Student: The target is a C-type lysozyme inhibitor domain-containing protein from Pseudomonas sp. PA15(2017), and the binder is an antibody Fv.

Target: MPAAALVAACMIQVGCGSAPEERFELPGAGPTEIEKSTYQCEGGTTVAVTYANRGDTSVTLLTPPDEKEVLLVRVIAASGAKYVGDRYEWWTKGDSASYTKYADEEISLQCVETK

Starting design: VH: QVQLPESGPRLVKPSETLSLTCSVSGEIIGNPGFMWTWIRQHPGKGLEWIGNIFYRGLTQYSPSLKTRLTISIDTSKNQFYLRLNSATAADTAVYYCARNSVIELEGGLEGAAMDVWGQGTTVTVSS VL: DIVMTQSPLSLPVTPGEPASISCRSSQSLVERNGNSDLDWYLQKPGQSPQLLIYLASIRFSGVPDRFSGSGSGTYFTLKISRVEAEDVGVYYCMQDYKTPYTFGQGTKVEIK

Structure prediction before any mutation:
Amino acid sequence: MPAAALVAACMIQVGCGSAPEERFELPGAGPTEIEKSTYQCEGGTTVAVTYANRGDTSVTLLTPPDEKEVLLVRVIAASGAKYVGDRYEWWTKGDSASYTKYADEEISLQCVETK
Amino acid sequence: QVQLPESGPRLVKPSETLSLTCSVSGEIIGNPGFMWTWIRQHPGKGLEWIGNIFYRGLTQYSPSLKTRLTISIDTSKNQFYLRLNSATAADTAVYYCARNSVIELEGGLEGAAMDVWGQGTTVTVSS
Amino acid sequence: DIVMTQSPLSLPVTPGEPASISCRSSQSLVERNGNSDLDWYLQKPGQSPQLLIYLASIRFSGVPDRFSGSGSGTYFTLKISRVEAEDVGVYYCMQDYKTPYTFGQGTKVEIK
Repeated sequence: MPAAALVAACMIQVGCGSAPEERFELPGAGPTEIEKSTYQCEGGTTVAVTYANRGDTSVTLLTPPDEKEVLLVRVIAASGAKYVGDRYEWWTKGDSASYTKYADEEISLQCVETK
Repeated sequence: QVQLPESGPRLVKPSETLSLTCSVSGEIIGNPGFMWTWIRQHPGKGLEWIGNIFYRGLTQYSPSLKTRLTISIDTSKNQFYLRLNSATAADTAVYYCARNSVIELEGGLEGAAMDVWGQGTTVTVSS
Repeated sequence: DIVMTQSPLSLPVTPGEPASISCRSSQSLVERNGNSDLDWYLQKPGQSPQLLIYLASIRFSGVPDRFSGSGSGTYFTLKISRVEAEDVGVYYCMQDYKTPYTFGQGTKVEIK
């Protein structure tokens, strides 16, 4: 076949050759369950949190006051649920929570859920 | 040893403000790990939660009392306060303050509960 | 509001025998970590309440091991394996899962 026919076939297949984007999924069985909450914290700030659970895997997306969203992973705690990542800790119990940022000086805020 | 004595007038007239003080000793009220709580117990009845205050003044109030209720804290005096406006006979009770604190467990785990209570003070609302 | 219901409300006991108190919540008390936000308090005659058990089953420091708590979700039990005279008073369950925090009606334990 002429090179022109091959070029036309490639032009038609360009959109067909698009590969799917790879995605990272949380390990675990079943669907990922999403819960979103908003908390009123000391000093008049608001913290938005997204909880994601899949099987035994639990993580949260936390938006610190005036900062970009961070990913925290649940660790063992006796009361409530404690999530950690980078320099941040988010610890919930019922409709209360504490936010801790470990920096040159530790920042700690108590928070209550507003929904 | 941590102690939480309650104080204030024992007799309050109807429509007046019920005001109580919890004086904290053996613990610094401004430490971030604590939430301070008011509880009351009506004659012949059980315990009723009134509200919480964190050391920087964030509060949670019982919805049934919220419109009349103010809880405040003064870290310089190591005290926190209860004010309940427009008192009625239904506010007659023994009033307790309590500390809700983190309790360290084996293995570095942490729980939370009301581990210290005041001795209670009786307030009567009557003409 | 989460309603806490205790049974029985009155419990006469003979010293040396076991005692059991139940507590039911109108909603699940289970936190995201799987533990239940249920505490037990004892109010001895003429005294303020004292913490016995928290997180449904953890004894507070200094509480004798004859006291045990169990249960999860909406149904909880406090057991005293062998009642002593100093155990008389009113026992309350309480939830601190959602505000307003709420107590059961109380169970009066007395020597018969």

How does this design sit?

Tutor: All structures and binding effects here come from computation, not measurement. Numbering is sequential along each chain; H: and L: mark the heavy and light chains, and target residues have no prefix.

CDR-H3 and CDR-L1 grip the target's loop from I76 to G80, largely through its backbone. L:D37 and L:D96 form salt bridges with K93, CDR-L3 hydrogen-bonds to D95, and CDR-H2 lies against the strand residues E42 and Q110 to V112. We compare each step with the baseline, the best design so far.

Student: Does H:Y55R + L:T99D bind less well than the baseline?

Tutor: Yes, far less well in the prediction, with no reliable pose. H:Y55 only grazes S108, but L:T99 hydrogen-bonds to D95. An aspartate there might repel D95, though the two substitutions cannot be separated.

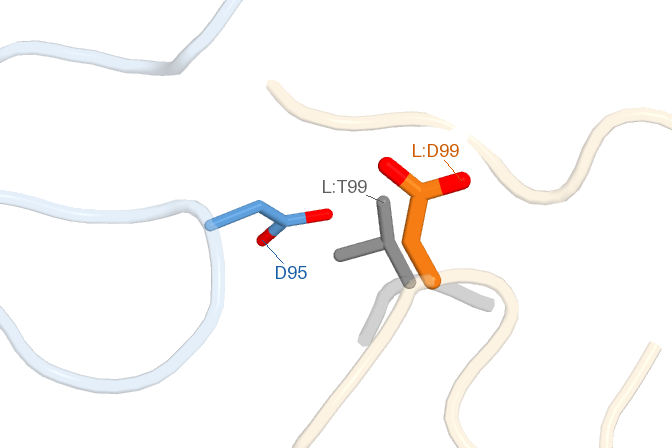
L:T99D beside D95, overlaid on the earlier pose, with the old side chain gray, the new one orange and target residues blue. Each close-up shows one of several predicted models, with close polar atoms joined by dashes; only those that persist from model to model count as bonds in the text.

Student: How does H:A112I affect the binder?

Tutor: It probably outperforms the baseline, and we carry it forward. Alanine contacts K93 and makes a backbone hydrogen bond to S79. Isoleucine keeps both and also packs against S79 and W91, so its larger nonpolar side chain seems to fill spare room.

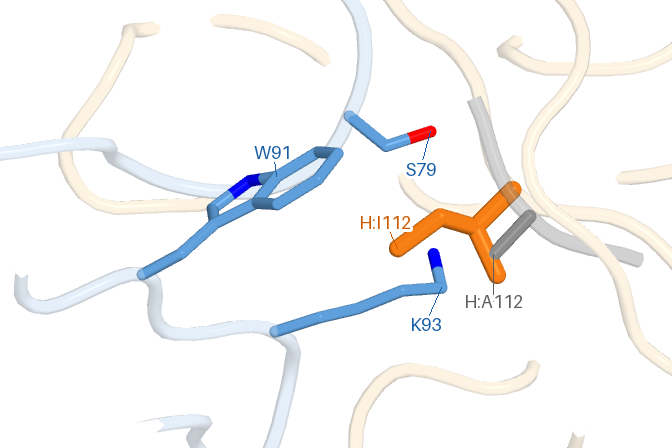
H:A112I with S79, W91 and K93.

Student: How should H:G111E + L:L55S be ranked?

Tutor: Far below the baseline, with no dependable pose predicted. H:G111 skims A78 and S79, and L:L55 rests on them. Glutamate may crowd that loop, while serine offers it less nonpolar surface.

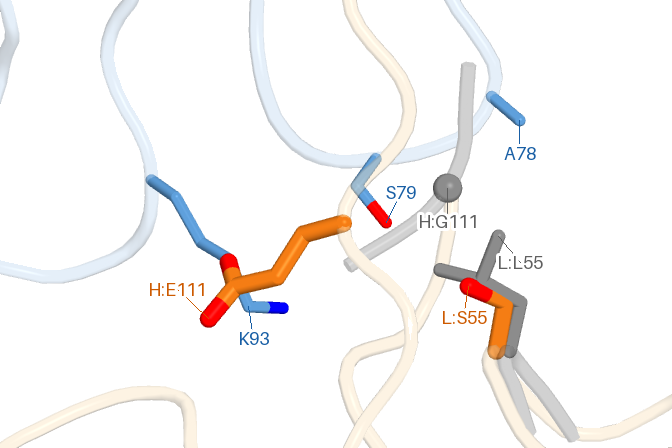
H:G111E + L:L55S overlaid on the earlier pose, with A78, S79 and K93.

Student: Does H:G33L compromise binding?

Tutor: No, it is predicted to match the baseline. Neither glycine nor leucine makes a lasting target contact here. Neighboring H:P32 gains a backbone hydrogen bond to Q110 without apparent benefit, and we keep glycine.

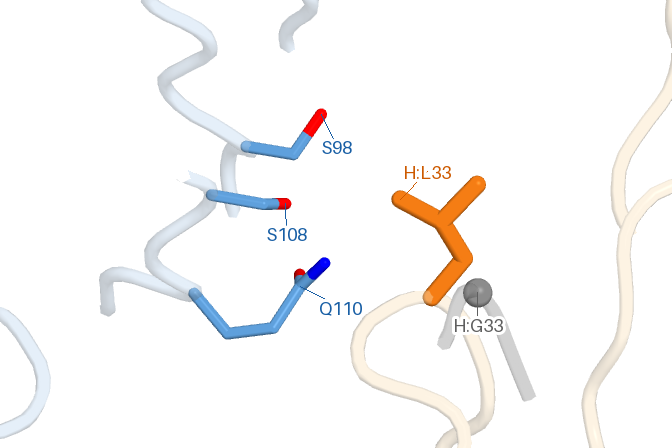
H:G33L with S98, S108 and Q110.

Student: Is H:R56Y + L:L55V worse at binding?

Tutor: Yes, it is predicted to be worse. Tyrosine still touches E42 and reaches Q110, but loses arginine's salt bridge to E42 and hydrogen bond to the S108 backbone. H:L58 also loses Q110 and C111. Valine keeps leucine's contacts, so the lost arginine is the likelier cause, though unproven.

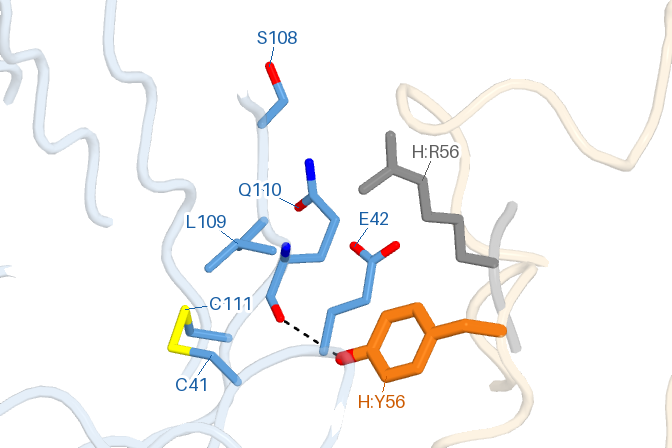
H:R56Y with E42, S108, Q110 and C111.

Student: Is L:E31Y + L:N33Q + L:T99V beneficial, detrimental or neutral?

Tutor: Strongly detrimental in the model, which finds no convincing pose. L:E31 hydrogen-bonds to the G94 backbone, L:N33 to the backbone of A77, A78 and G80, and L:T99 to D95. Such bonds depend on reach and polarity: tyrosine is bulkier, glutamine is longer than asparagine, and valine lacks threonine's hydroxyl. Any could contribute.

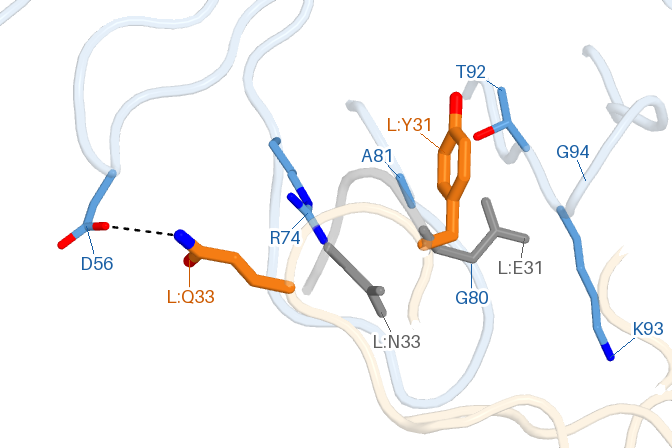
L:E31Y + L:N33Q with G80, A81, K93 and G94.

Student: Does H:E110L + L:D96Q bind less well?

Tutor: Yes, weaker binding is predicted. Leucine preserves the backbone bonds to A78 and S79 and the packing on W91, but loses the salt bridge to K82. Glutamine gives up the one to K93, and H:R56 loses its bridge to E42. Pairing the target's lysines with acids appears to matter.

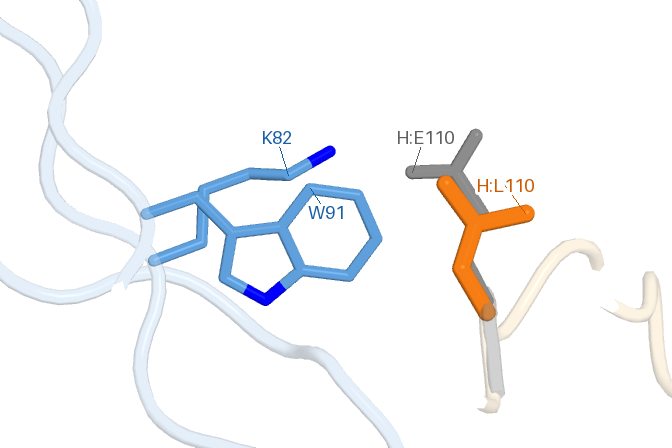
H:E110L with K82 and W91.

Student: What is the effect of L:R32E + L:N35M + L:L55H?

Tutor: It probably underperforms the baseline by a wide margin, and the pose is unresolved. L:R32 pairs with E35 and lies on Y51, so reversing its charge could bring repulsion. Methionine cannot replace the hydrogen bond from L:N35 to A78, and histidine alters the packing on A78 and S79. Their shares are unknown.

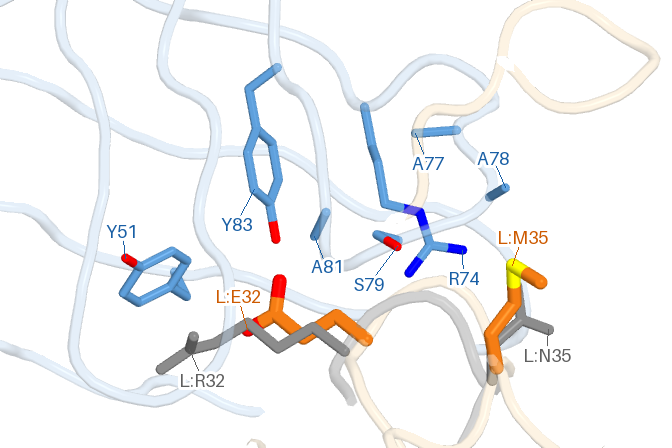
L:R32E + L:N35M overlaid on the earlier pose, with Y51, R74 and A78.

Student: Where does H:F54L + L:L55F rank?

Tutor: Far below the baseline in predicted binding, with no trustworthy pose. The first substitution removes a ring lying on Q110, and the second adds one against A78 and S79. Both positions stay hydrophobic, so shape may be the problem.

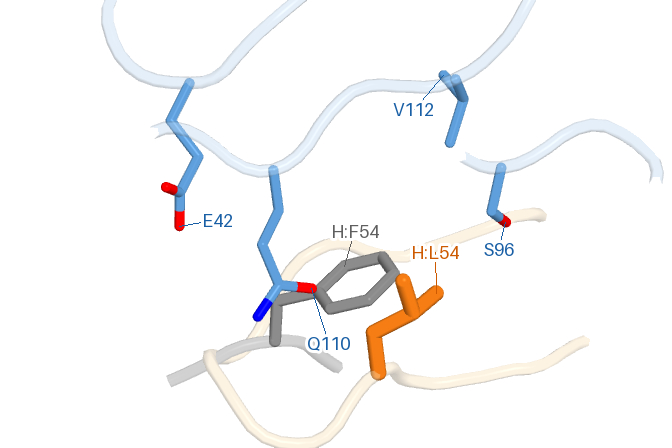
H:F54L with Q110, V112 and S96.

Student: Does H:G111D compromise binding?

Tutor: Yes, severely, according to the prediction. Where glycine only skims the loop, aspartate gains a hydrogen bond to S79 and a salt bridge to K93. However, the backbone bonds from H:E110 to A78 and H:I112 to S79 disappear, as does the packing of H:V102 on W91. Glycine's small size or flexibility probably lets CDR-H3 seat properly, which would also fit the H:G111E result.

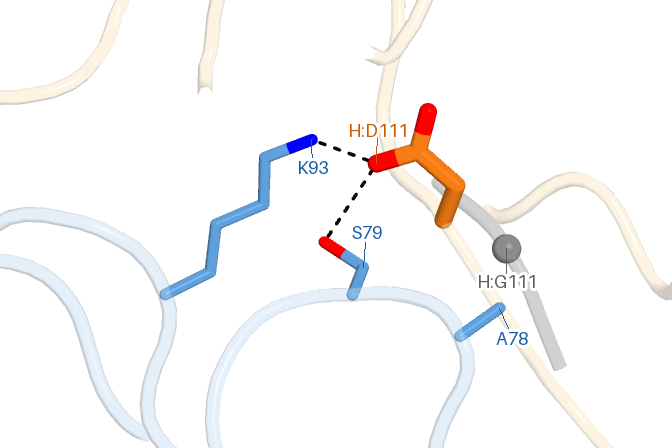
H:G111D with A78, S79 and K93.

Student: Is H:Q60N worse at binding?

Tutor: Yes, it is modelled as worse. Glutamine in CDR-H2 packs against V112, while asparagine, one carbon shorter, hardly reaches it. The salt bridge from H:R56 to E42 also goes, suggesting that this length helps position CDR-H2.

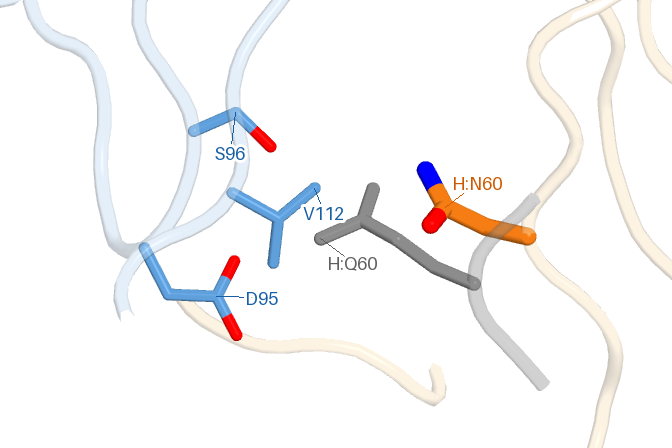
H:Q60N with D95, S96 and V112.

Student: Which label suits H:G33L + H:Y55V?

Tutor: Beneficial, by prediction, and it becomes the baseline. Leucine now brushes W91, S98 and Q110, while valine drops tyrosine's faint contacts with S108 and Q110. Since H:G33L alone is neutral, H:Y55V seems to make the difference, by itself or together with leucine. These light contacts do not explain why.

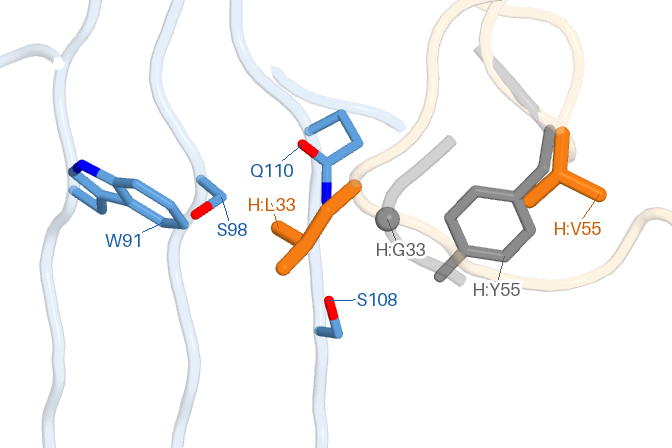
H:G33L + H:Y55V with W91, S98, S108 and Q110.

Student: Does H:L33F + H:V102G + H:E110Y bind less well?

Tutor: Yes, far weaker binding is expected. Phenylalanine loses leucine's light contacts, glycine removes valine's packing on W91, and tyrosine still touches W91 but has no salt bridge to K82. H:L109 also leaves I76 and A77, and H:I112 loses its bond to S79. The grip of CDR-H3 apparently loosens, with no single substitution clearly responsible.

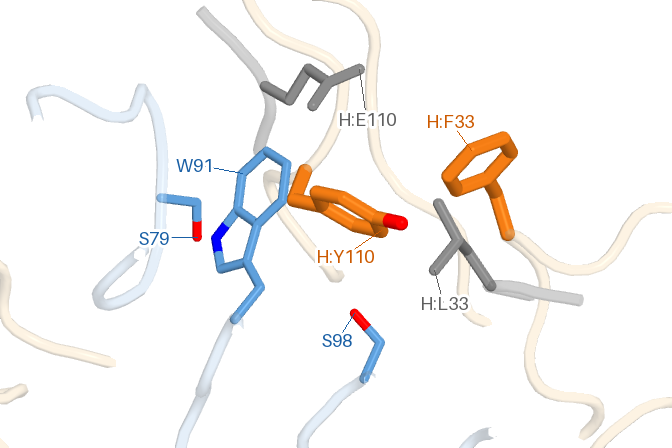
H:E110Y + H:L33F with S79, W91 and S98, the old binder overlaid on the new pose.

Student: How do you evaluate H:I29G + H:N31A + H:F34Q?

Tutor: It probably outperforms the baseline, and all three substitutions are kept. None of the old residues holds a target contact, and among the new ones only H:A31 grazes Q110. Their neighbors gain, however: H:P32 packs against W91, and H:L33 against S96 and A97, although H:L58 loses Q110. CDR-H1 may be settling closer to the target's strands.

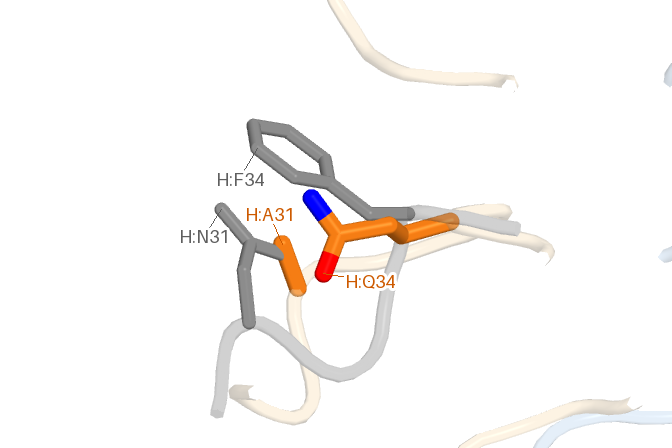
H:N31A + H:F34Q, with no target residue near enough to be drawn.

Student: How should H:P32D be ranked?

Tutor: Level with the baseline in the prediction, so proline stays. Aspartate keeps the W91 contact and adds S98 and a backbone bond to Q110, but sits near the like-charged E89. H:F54 also loses V112. The gains and costs may cancel.

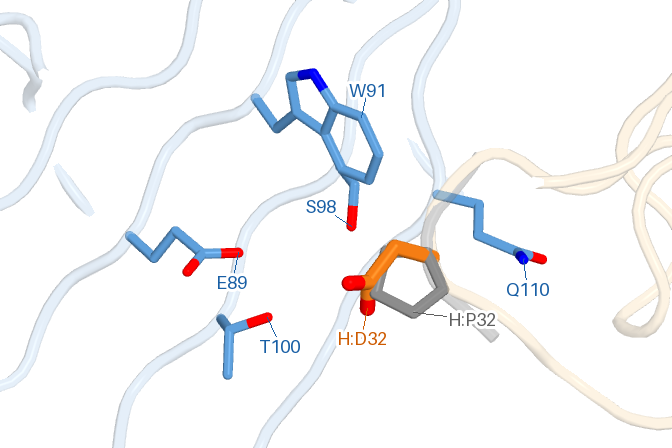
H:P32D with E89, W91, S98 and Q110.

Student: Does H:I112N + L:L55Y compromise binding?

Tutor: Yes, it is predicted to. Asparagine adds a hydrogen bond to S79 but loses isoleucine's packing on W91. Tyrosine trades leucine's packing on A78 and S79 for bonds to S79 and G80 and contact with K93. The backbone pairing of H:E110 with S79 also goes. The new polar contacts seem not to repay these losses.

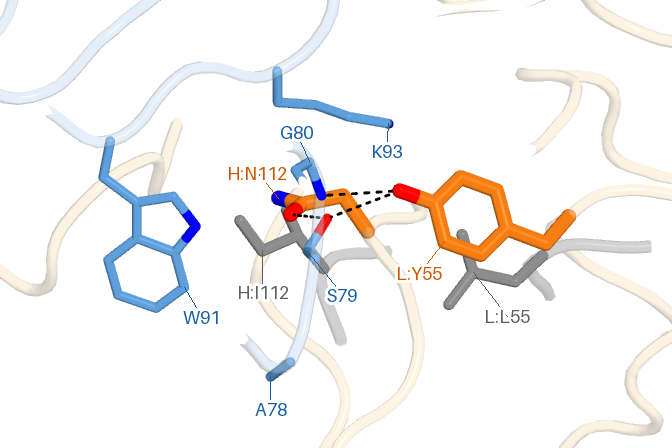
H:I112N + L:L55Y with A78, S79, G80, W91 and K93.

Student: Which design is best overall?

Tutor: The one carrying H:I29G + H:N31A + H:G33L + H:F34Q + H:Y55V + H:A112I. Its predicted binding is far better than the starting design's, and its interface is modelled with confidence.

Final design: VH: QVQLPESGPRLVKPSETLSLTCSVSGEIGGAPLQMWTWIRQHPGKGLEWIGNIFVRGLTQYSPSLKTRLTISIDTSKNQFYLRLNSATAADTAVYYCARNSVIELEGGLEGIAMDVWGQGTTVTVSS VL: DIVMTQSPLSLPVTPGEPASISCRSSQSLVERNGNSDLDWYLQKPGQSPQLLIYLASIRFSGVPDRFSGSGSGTYFTLKISRVEAEDVGVYYCMQDYKTPYTFGQGTKVEIK

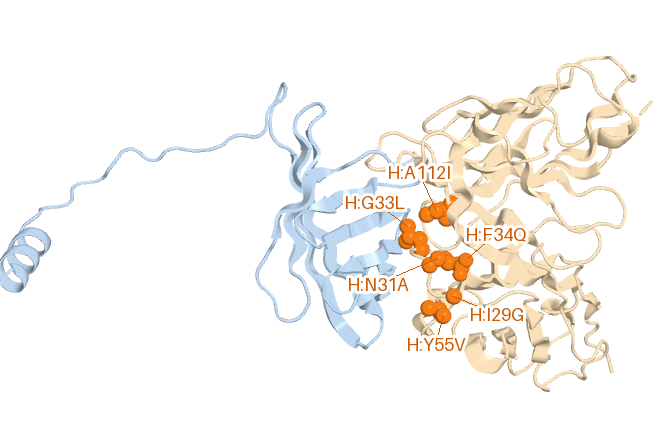
The whole final complex, with the target pale blue, the binder pale orange and side chains that differ from the start as orange spheres.

Student: What does this target want from a binder?

Tutor: The predictions favor a close fit to the loop from I76 to G80, with backbone hydrogen bonds from H:E110 and H:I112, short amides at L:N33 and L:N35, and glycine at H:G111. They favor nonpolar packing on W91 from H:I112, H:V102 and H:L33, and enough reach at H:Q60 to meet V112, alongside H:F54 and H:L58.

They also favor complementary charges: L:D37 and L:D96 at K93, H:E110 at K82, H:R56 at E42 and L:R32 at E35, with a neutral hydroxyl from L:T99 at D95. Leucine is the safest choice at L:L55, though like many of these positions it changes only alongside others.

Avoid removing salt bridges, shortening H:Q60, or adding polar contacts at the expense of backbone bonds to the loop. The predicted gains come from filling space beside W91 and from changing CDR-H1 and CDR-H2 residues that initially make little or no contact.